Side-chain mutations in a minibinder against the thioesterase YigI

Target, the medium/long-chain acyl-CoA thioesterase YigI from Actinomycetes: MFTIEEGRAVLQAQPFSRLLGTELTEVDADERAVTLQLDLRDELRQQHGFLHGGVIAYLADNALTFAGGLVLGPSVLTGSVNLDYLRPVSAGPVRARATVVEVAGRTAICAVQVSSADDVCAVAQGRVRLVG

Starting binder, 67 residues: DKLYVRHLRRNRERLRRALRRLESGDDDDDDDDFGAAGEADADLSRAERIEDLRLELRVTARQLAAQ

Folding the sequences together gives this model.
């Protein structure tokens, strides 16, 4: 388990998350859930004006890893991310809420919903593994 | 939830396929599906990779049954 302050410190140690402006907005120990958020800005858009799918993938991946870290500890890495894009995103803020579905040994199975304006725009499931 | 059910079904089929390949013991496997595995899998033994995939499949199947 980590506090929101500890999670924010980990997030701020990630140069790519600083570049994107990602925020940790929720740590819910009871539901074993975390929420990452970012604002949409022009640098994050693809050529048709929607939020780039790679940013959505990054947000889902990082949210899955934070959720796994909540139950496994800080030395975790992502083992898999299985993401489906459901609809394009034209406005922020964009939120990824990840929850721990199951823990077995050094592995956590996590799920994430990515949303904009309360509409789910992507879903993912993945494995997070304690490596340290 | 129709889109979420589809997501889970796709995950289940991908995992079944990956397990069949890994469990077959085919050392000449040119399929890069496992080569796309995340950083955490780089040093896992084949048995550990099978165990992780079986866990993921069991969870996915349970999530589908709950829909």

The site was mostly a surface of target strands, mixing nonpolar residues (Val101, Ile109, Val123) with polar and charged ones (Asn82, Asp84, Glu102, Gln125, Arg127), beside a loop carrying Leu86 and Arg87. The binder laid two helices against it. All structures and binding outcomes here were computed, not measured. Each candidate was made by mutating the incumbent, the best binder up to that point, and was compared with it.

The first candidate, Glu39→Val + Val59→Ala, showed a predicted gain in affinity over the starting binder. Both positions lay in the second helix. Val39 only grazed target Leu77, while Ala59 kept valine's contacts with target Val101, Glu102 and Ile109. The smaller side chain may have let the helix settle closer, since binder Arg62 gained a hydrogen bond to the Val101 backbone, but neither mutation was tested alone. Both were carried forward.

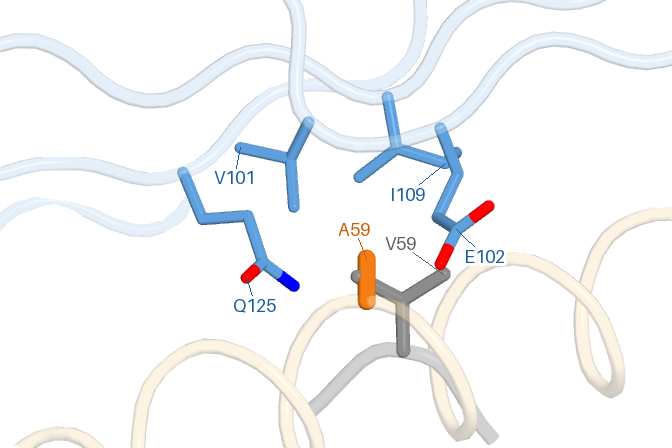
Val59→Ala by target Val101, Glu102 and Ile109, with the old side chain gray, the new one orange and the target's residues blue. Each close-up shows one of several predicted models, with close polar atoms joined by dashes; the text counts only contacts that most of the models share.

Asn11→Met + Leu55→Met was predicted to be a weaker binder. In the first helix, Met11 traded a hydrogen bond to target Asn82 for packing against Asn82 and Gln125. In the second, Met55 kept leucine's contacts with target Glu102, Ala104, Thr107 and Ile109 and added Val103, but binder Arg58 and Ala59 stopped packing on Glu102. The longer methionine may have displaced its neighbours, though either mutation could have been responsible.

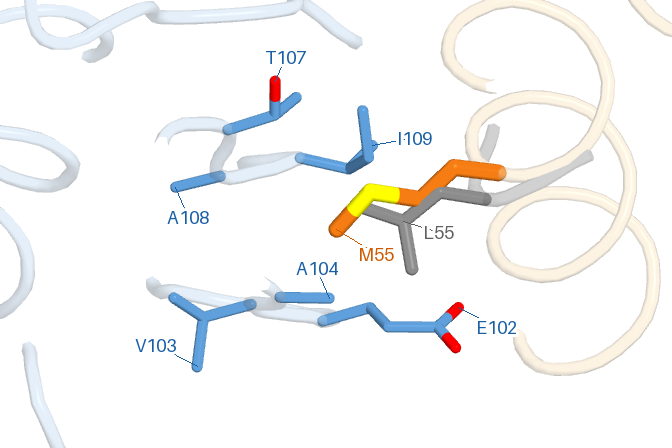
Leu55→Met among target Glu102, Val103, Ala104, Thr107 and Ile109.

The modelled affinity of Ala40→Ile came out about even with the incumbent's. Alanine, in the second helix, had touched target Leu77, and isoleucine also reached Thr78, Gly79, Arg129 and Val131. The wider contact brought no evident benefit, so alanine stayed.

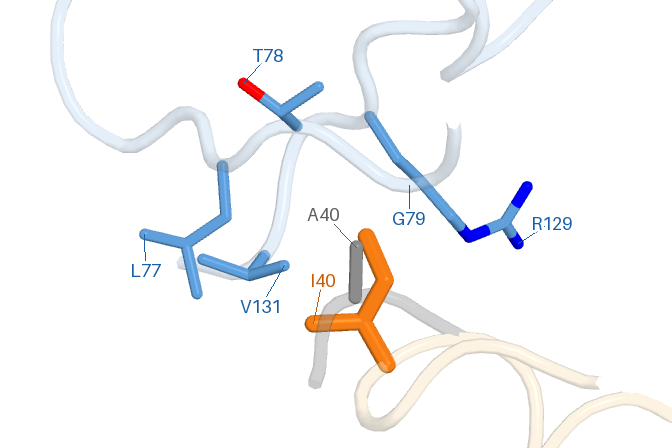
Ala40→Ile by target Leu77, Thr78, Gly79, Arg129 and Val131.

Phe34→Met showed essentially no change in predicted affinity and was not kept. Neither side chain at this binder loop position made a lasting contact with the target.

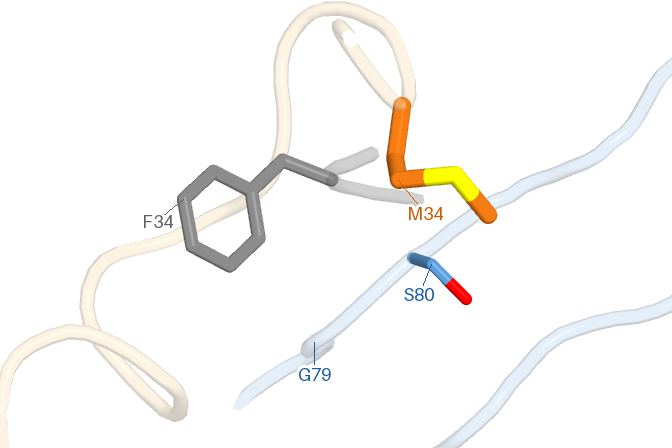
Phe34→Met with target Gly79 and Ser80.

Arg58→His was computed to be about as effective a binder as the incumbent. Histidine still lay against target Glu102, with a hydrogen bond replacing the salt bridge. A polar partner apparently sufficed here, perhaps because binder Arg62 still paired with the same carboxylate. Arg58 was retained.

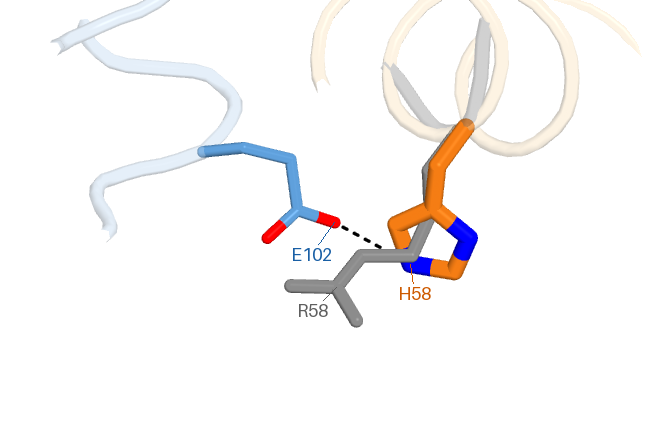
Arg58→His beside target Glu102.

The predicted affinity of His7→Lys came out behind. Histidine, in the first helix, had hydrogen-bonded to target Asp84 and packed against Asp84 and Val123. Lysine made a salt bridge to Asp84 but left Val123, and binder Asn11 lost its hydrogen bond to Asn82. A ring covering the strand surface seemed to be worth more than an extra charge pair.

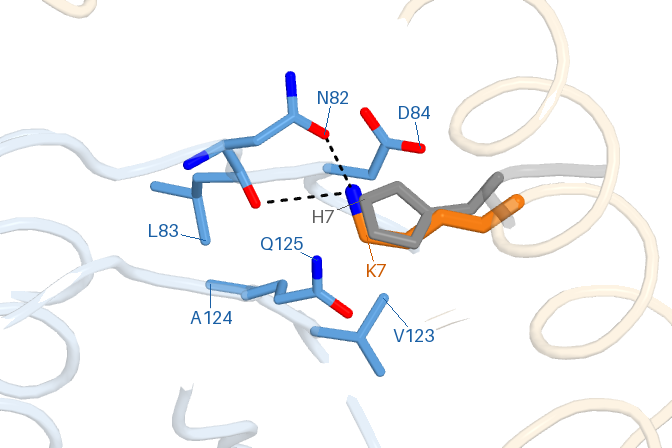
His7→Lys with target Asn82, Asp84, Val123 and Gln125.

Asp33→Glu left computed affinity about where it was and was set aside. It lengthened an acidic side chain in the binder's loop, which had no persistent target contact in either form.

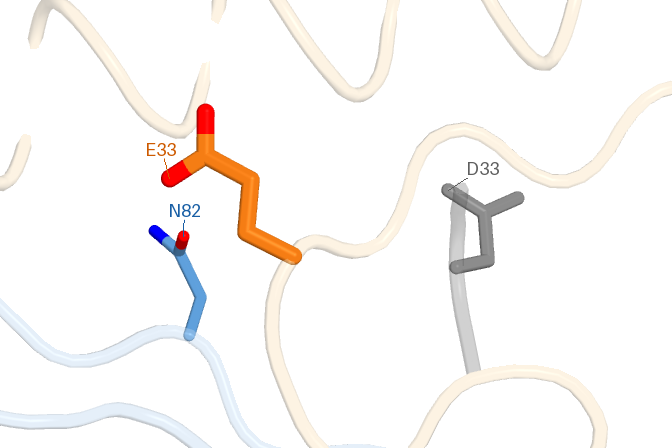
Asp33→Glu with target Asn82, the old binder overlaid on the new pose.

Tyr4→Phe + Arg14→Asn + Asp41→Ile was a weaker binder in the prediction. Phe4 rested on target Val123 as tyrosine had, and Asn14 gave up only a marginal contact with Asn82. Ile41 could not make aspartate's salt bridge to target Arg127, and binder Asp52 lost its hold on that arginine too. Disrupted charge pairing was a plausible cause, though not an isolated one.

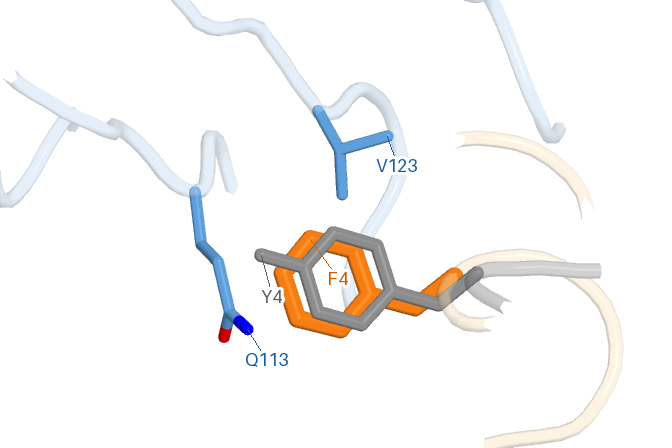
Tyr4→Phe by target Gln113 and Val123.

The expected affinity of Gln63→Ile came out level. Both side chains, near the end of the second helix, packed against target Val101, and binder Asn11 lost its hydrogen bond to Asn82 in the variant. A more hydrophobic residue offered no net advantage, so glutamine remained.

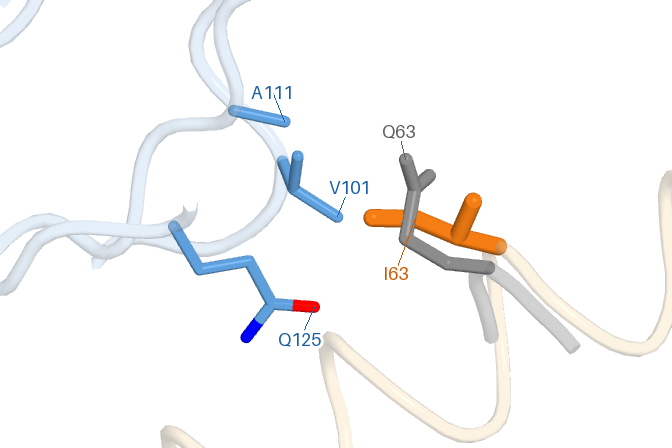
Gln63→Ile with target Val101, Ala111 and Gln125.

Val39→Tyr + Asp52→Ser + Arg58→Asn showed a predicted loss of affinity. Tyr39 made fuller contact with target Leu77, but Asn58 let go of Glu102. Asp52, in the second helix, had hydrogen-bonded to target Thr107 and formed salt bridges with Arg127 and Arg129, whereas serine managed only a hydrogen bond to Arg127. Removing an acid from between those arginines probably hurt, although the loss at position 58 could also have contributed.

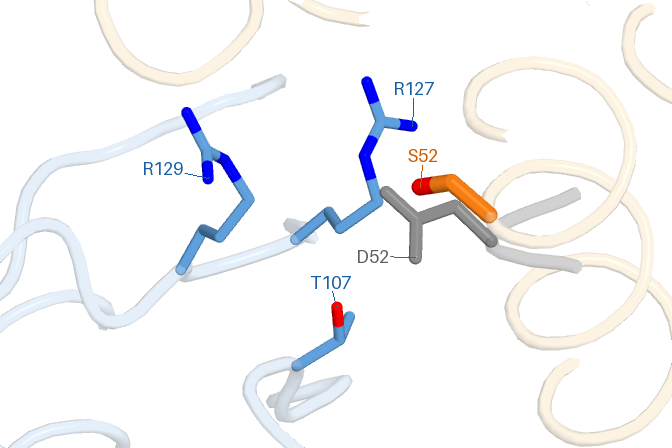
Asp52→Ser with target Thr107, Arg127 and Arg129.

Ala59→Gly + Arg62→Leu + Gln63→Glu was modelled as a weaker binder. Gly59 scarcely reached target Val101 and Ile109, and glycine also tends to loosen a helix. Leu62 gave up the salt bridge to Glu102 and the hydrogen bond to the Val101 backbone. Glu63 still touched Val101, but binder Thr60 lost its hydrogen bond to Gln125. This end of the helix appeared to have lost packing and polar anchoring together.

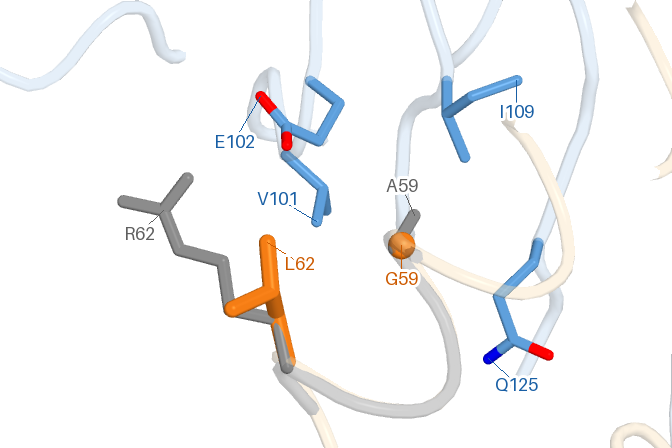
Ala59→Gly + Arg62→Leu with target Val101, Glu102, Ile109 and Gln125.

The predicted affinity of Leu55→Gln came out far behind. Leucine had covered the patch formed by target Glu102, Ala104, Thr107 and Ile109, and with glutamine the binder could not be placed reliably at all. Since this was a lone mutation, it pointed directly at position 55, where a polar amide presumably could not replace hydrophobic packing.

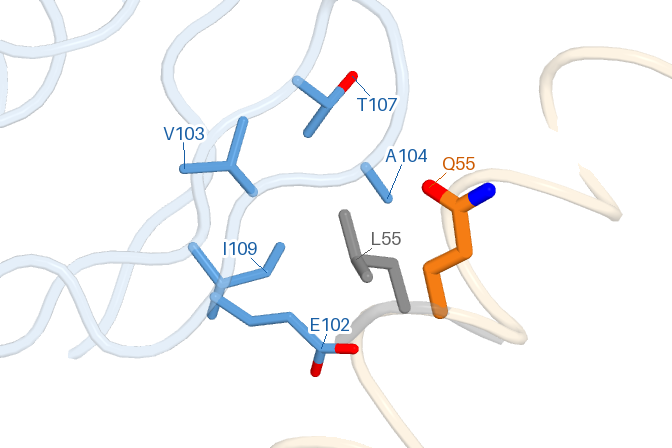
Leu55→Gln among target Glu102, Ala104, Thr107 and Ile109.

Tyr4→Glu + Gly38→Ser + Glu48→Val showed a large drop in computed affinity, with no dependable bound arrangement. Tyr4 had lain against target Val123, while Gly38 and Glu48 had only brushed Gly79 and Arg129. Swapping an aromatic ring for a carboxylate beside a valine was the likeliest problem, but there were no trustworthy new contacts to confirm it.

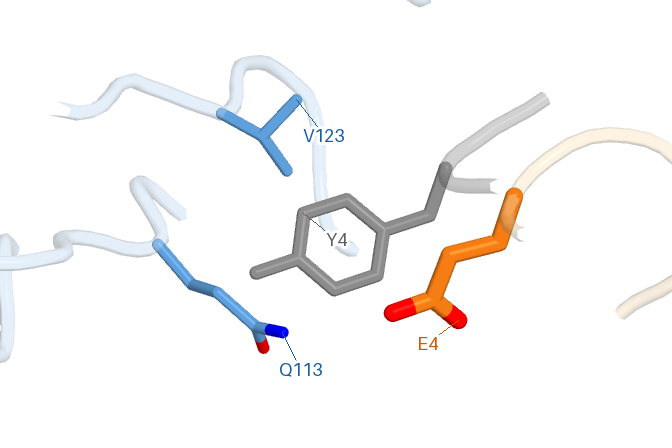
Tyr4→Glu by target Gln113 and Val123, the variant overlaid on the earlier design's pose.

Leu3→Glu was predicted to be a stronger binder. Near the start of the first helix, glutamate kept leucine's packing against target Leu86 and added a salt bridge to Arg87. Its methylene groups could evidently serve the nonpolar contact while its tip met the positive charge. This candidate became the incumbent.

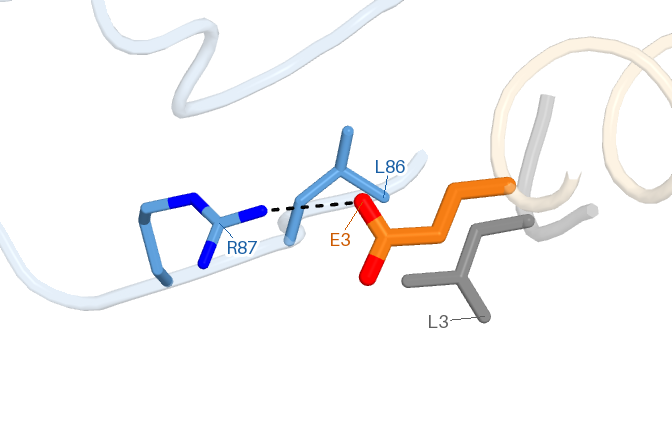
Leu3→Glu by target Leu86 and Arg87.

The modelled affinity of Leu15→Tyr came out ahead. Leucine, further along the first helix, had hardly reached target Gln125, whereas tyrosine hydrogen-bonded to both Gln125 and Asn82. Binder Asn11 lost its own bond to Asn82, but a longer side chain ending in a hydroxyl apparently suited these amides well enough to compensate. Tyr15 was carried forward.

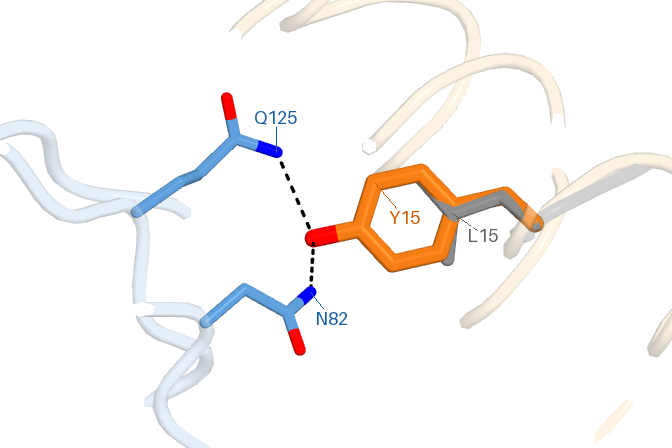
Leu15→Tyr with target Asn82 and Gln125.

Asn11→Glu + Ala59→Val showed a large predicted loss of affinity and gave no reliable complex. Asn11 had been only skimming target Asn82 and Gln125, and glutamate may have put an unpaired charge there. Valine restored bulk where Ala59 met Val101, Glu102 and Ile109. The starting binder had accommodated that valine, so crowding alone was an uncertain explanation.

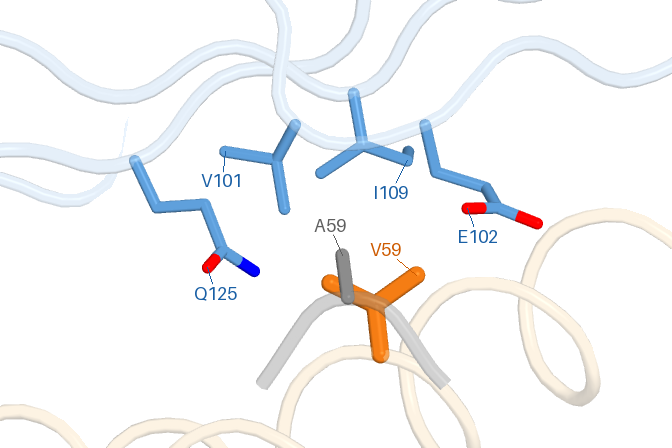
Ala59→Val with target Val101, Glu102, Ile109 and Gln125.

Leu55→Ala + Thr60→Ile + Arg62→Leu was computed to be a far weaker binder. Of leucine's contacts, Ala55 kept only target Ile109. Ile60 could not make threonine's hydrogen bond to Gln125, and binder Tyr15 lost its bond to that residue as well. Leu62 touched Val101 but lacked arginine's backbone hydrogen bond and its salt bridge to Glu102. Each mutation removed an interaction, so their shares could not be separated.

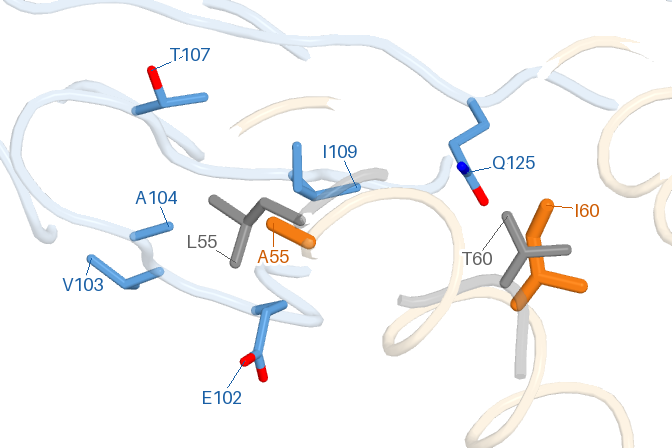
Leu55→Ala + Thr60→Ile with target Glu102, Ala104, Thr107, Ile109 and Gln125.

The expected affinity of Arg10→Glu + Glu48→Leu + Leu55→Ile came out far behind, without a credible binding geometry. Arg10, in the first helix, had formed a salt bridge with target Asp84, which glutamate would tend to repel. Glu48 had had no regular target partner. Isoleucine branches closer to the backbone than leucine and may have fitted poorly against target Ala104 and Ile109. Either the charge reversal or the altered shape could have done the damage.

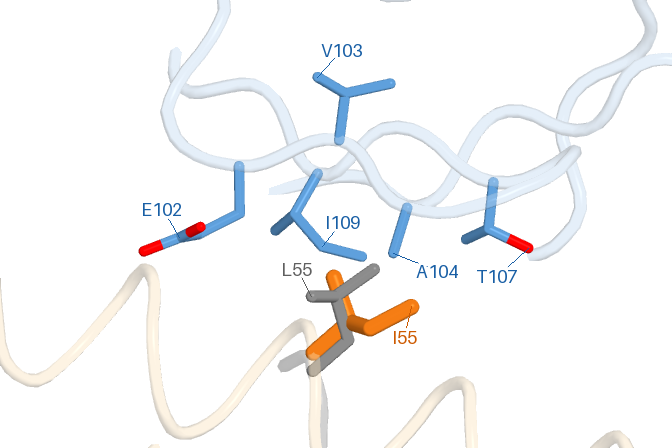
Leu55→Ile with target Glu102, Ala104, Thr107 and Ile109, the variant overlaid on the earlier design's pose.

His7→Phe + Asn11→Leu + Leu44→Glu showed a predicted gain in affinity. Phe7 gave up the hydrogen bond to target Asp84 but spread across Asn82, Leu83, Asp84, Val123, Ala124 and Gln125. Leu11 packed against Asn82 and Gln125, and binder Arg14 regained a hydrogen bond to Asn82. Glu44 lost leucine's contact with target Arg129, while binder Ala40 left Leu77, Asp41 left Arg127, and Asp52 lost its hydrogen bond to Thr107. Broader packing by the first helix plausibly outweighed those losses, though no single mutation could be credited. All three were kept.

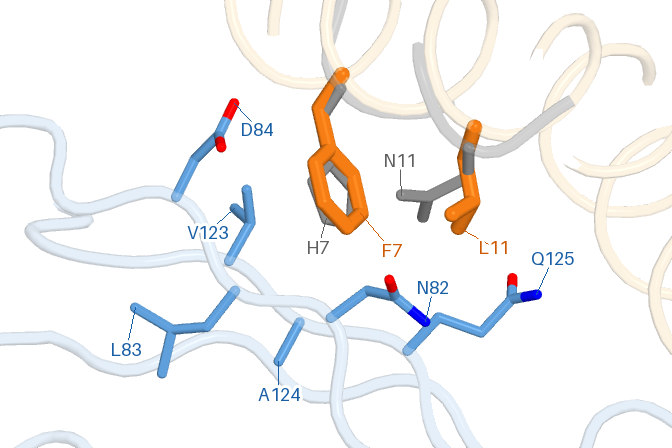
His7→Phe + Asn11→Leu over target Asn82, Leu83, Asp84, Val123, Ala124 and Gln125.

That candidate was the best overall, with a confidently modelled interface and predicted binding far better than the starting binder's. It carried Leu3→Glu + His7→Phe + Asn11→Leu + Leu15→Tyr + Glu39→Val + Leu44→Glu + Val59→Ala.

Final binder: DKEYVRFLRRLRERYRRALRRLESGDDDDDDDDFGAAGVADADESRAERIEDLRLELRATARQLAAQ

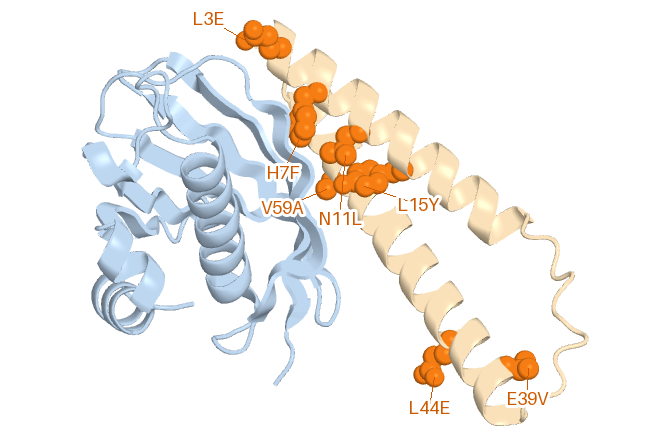
The whole final complex, with the target pale blue, the binder pale orange and the side chains that differ from the start as orange spheres.

On the binder's first helix, the predictions favored aromatic rings at positions 4 and 7 over target Val123 and the adjoining strands, and leucine at 11 against Asn82 and Gln125, although these preferences rested largely on combined mutations. Around that packing they favored matched polar partners: Glu3 for target Arg87, Arg10 for Asp84, and Tyr15 for Asn82 and Gln125. Glu3 and Tyr15 each improved predicted binding on its own.

On the second helix, they favored Leu55 over target Ala104, Thr107 and Ile109, since every candidate that replaced it fell behind, and a small alanine at 59 against Val101 and Ile109. The best design also kept Asp52 facing target Arg127 and Arg129, Glu56 paired with Arg127, and Thr60 bonded to Gln125. Arg62 held Glu102 and the Val101 backbone despite lying near the like-charged target Arg32, and position 58 accepted arginine or histidine beside Glu102.

The predictions argued most clearly against glutamine at binder position 55 and lysine at 7. Less directly, they argued against acids at 4, 10 or 11, glycine at 59, and removing the charges at 52 or 62. The loop mutations at 33 and 34, and added hydrophobicity at 40 or 63, made little predicted difference.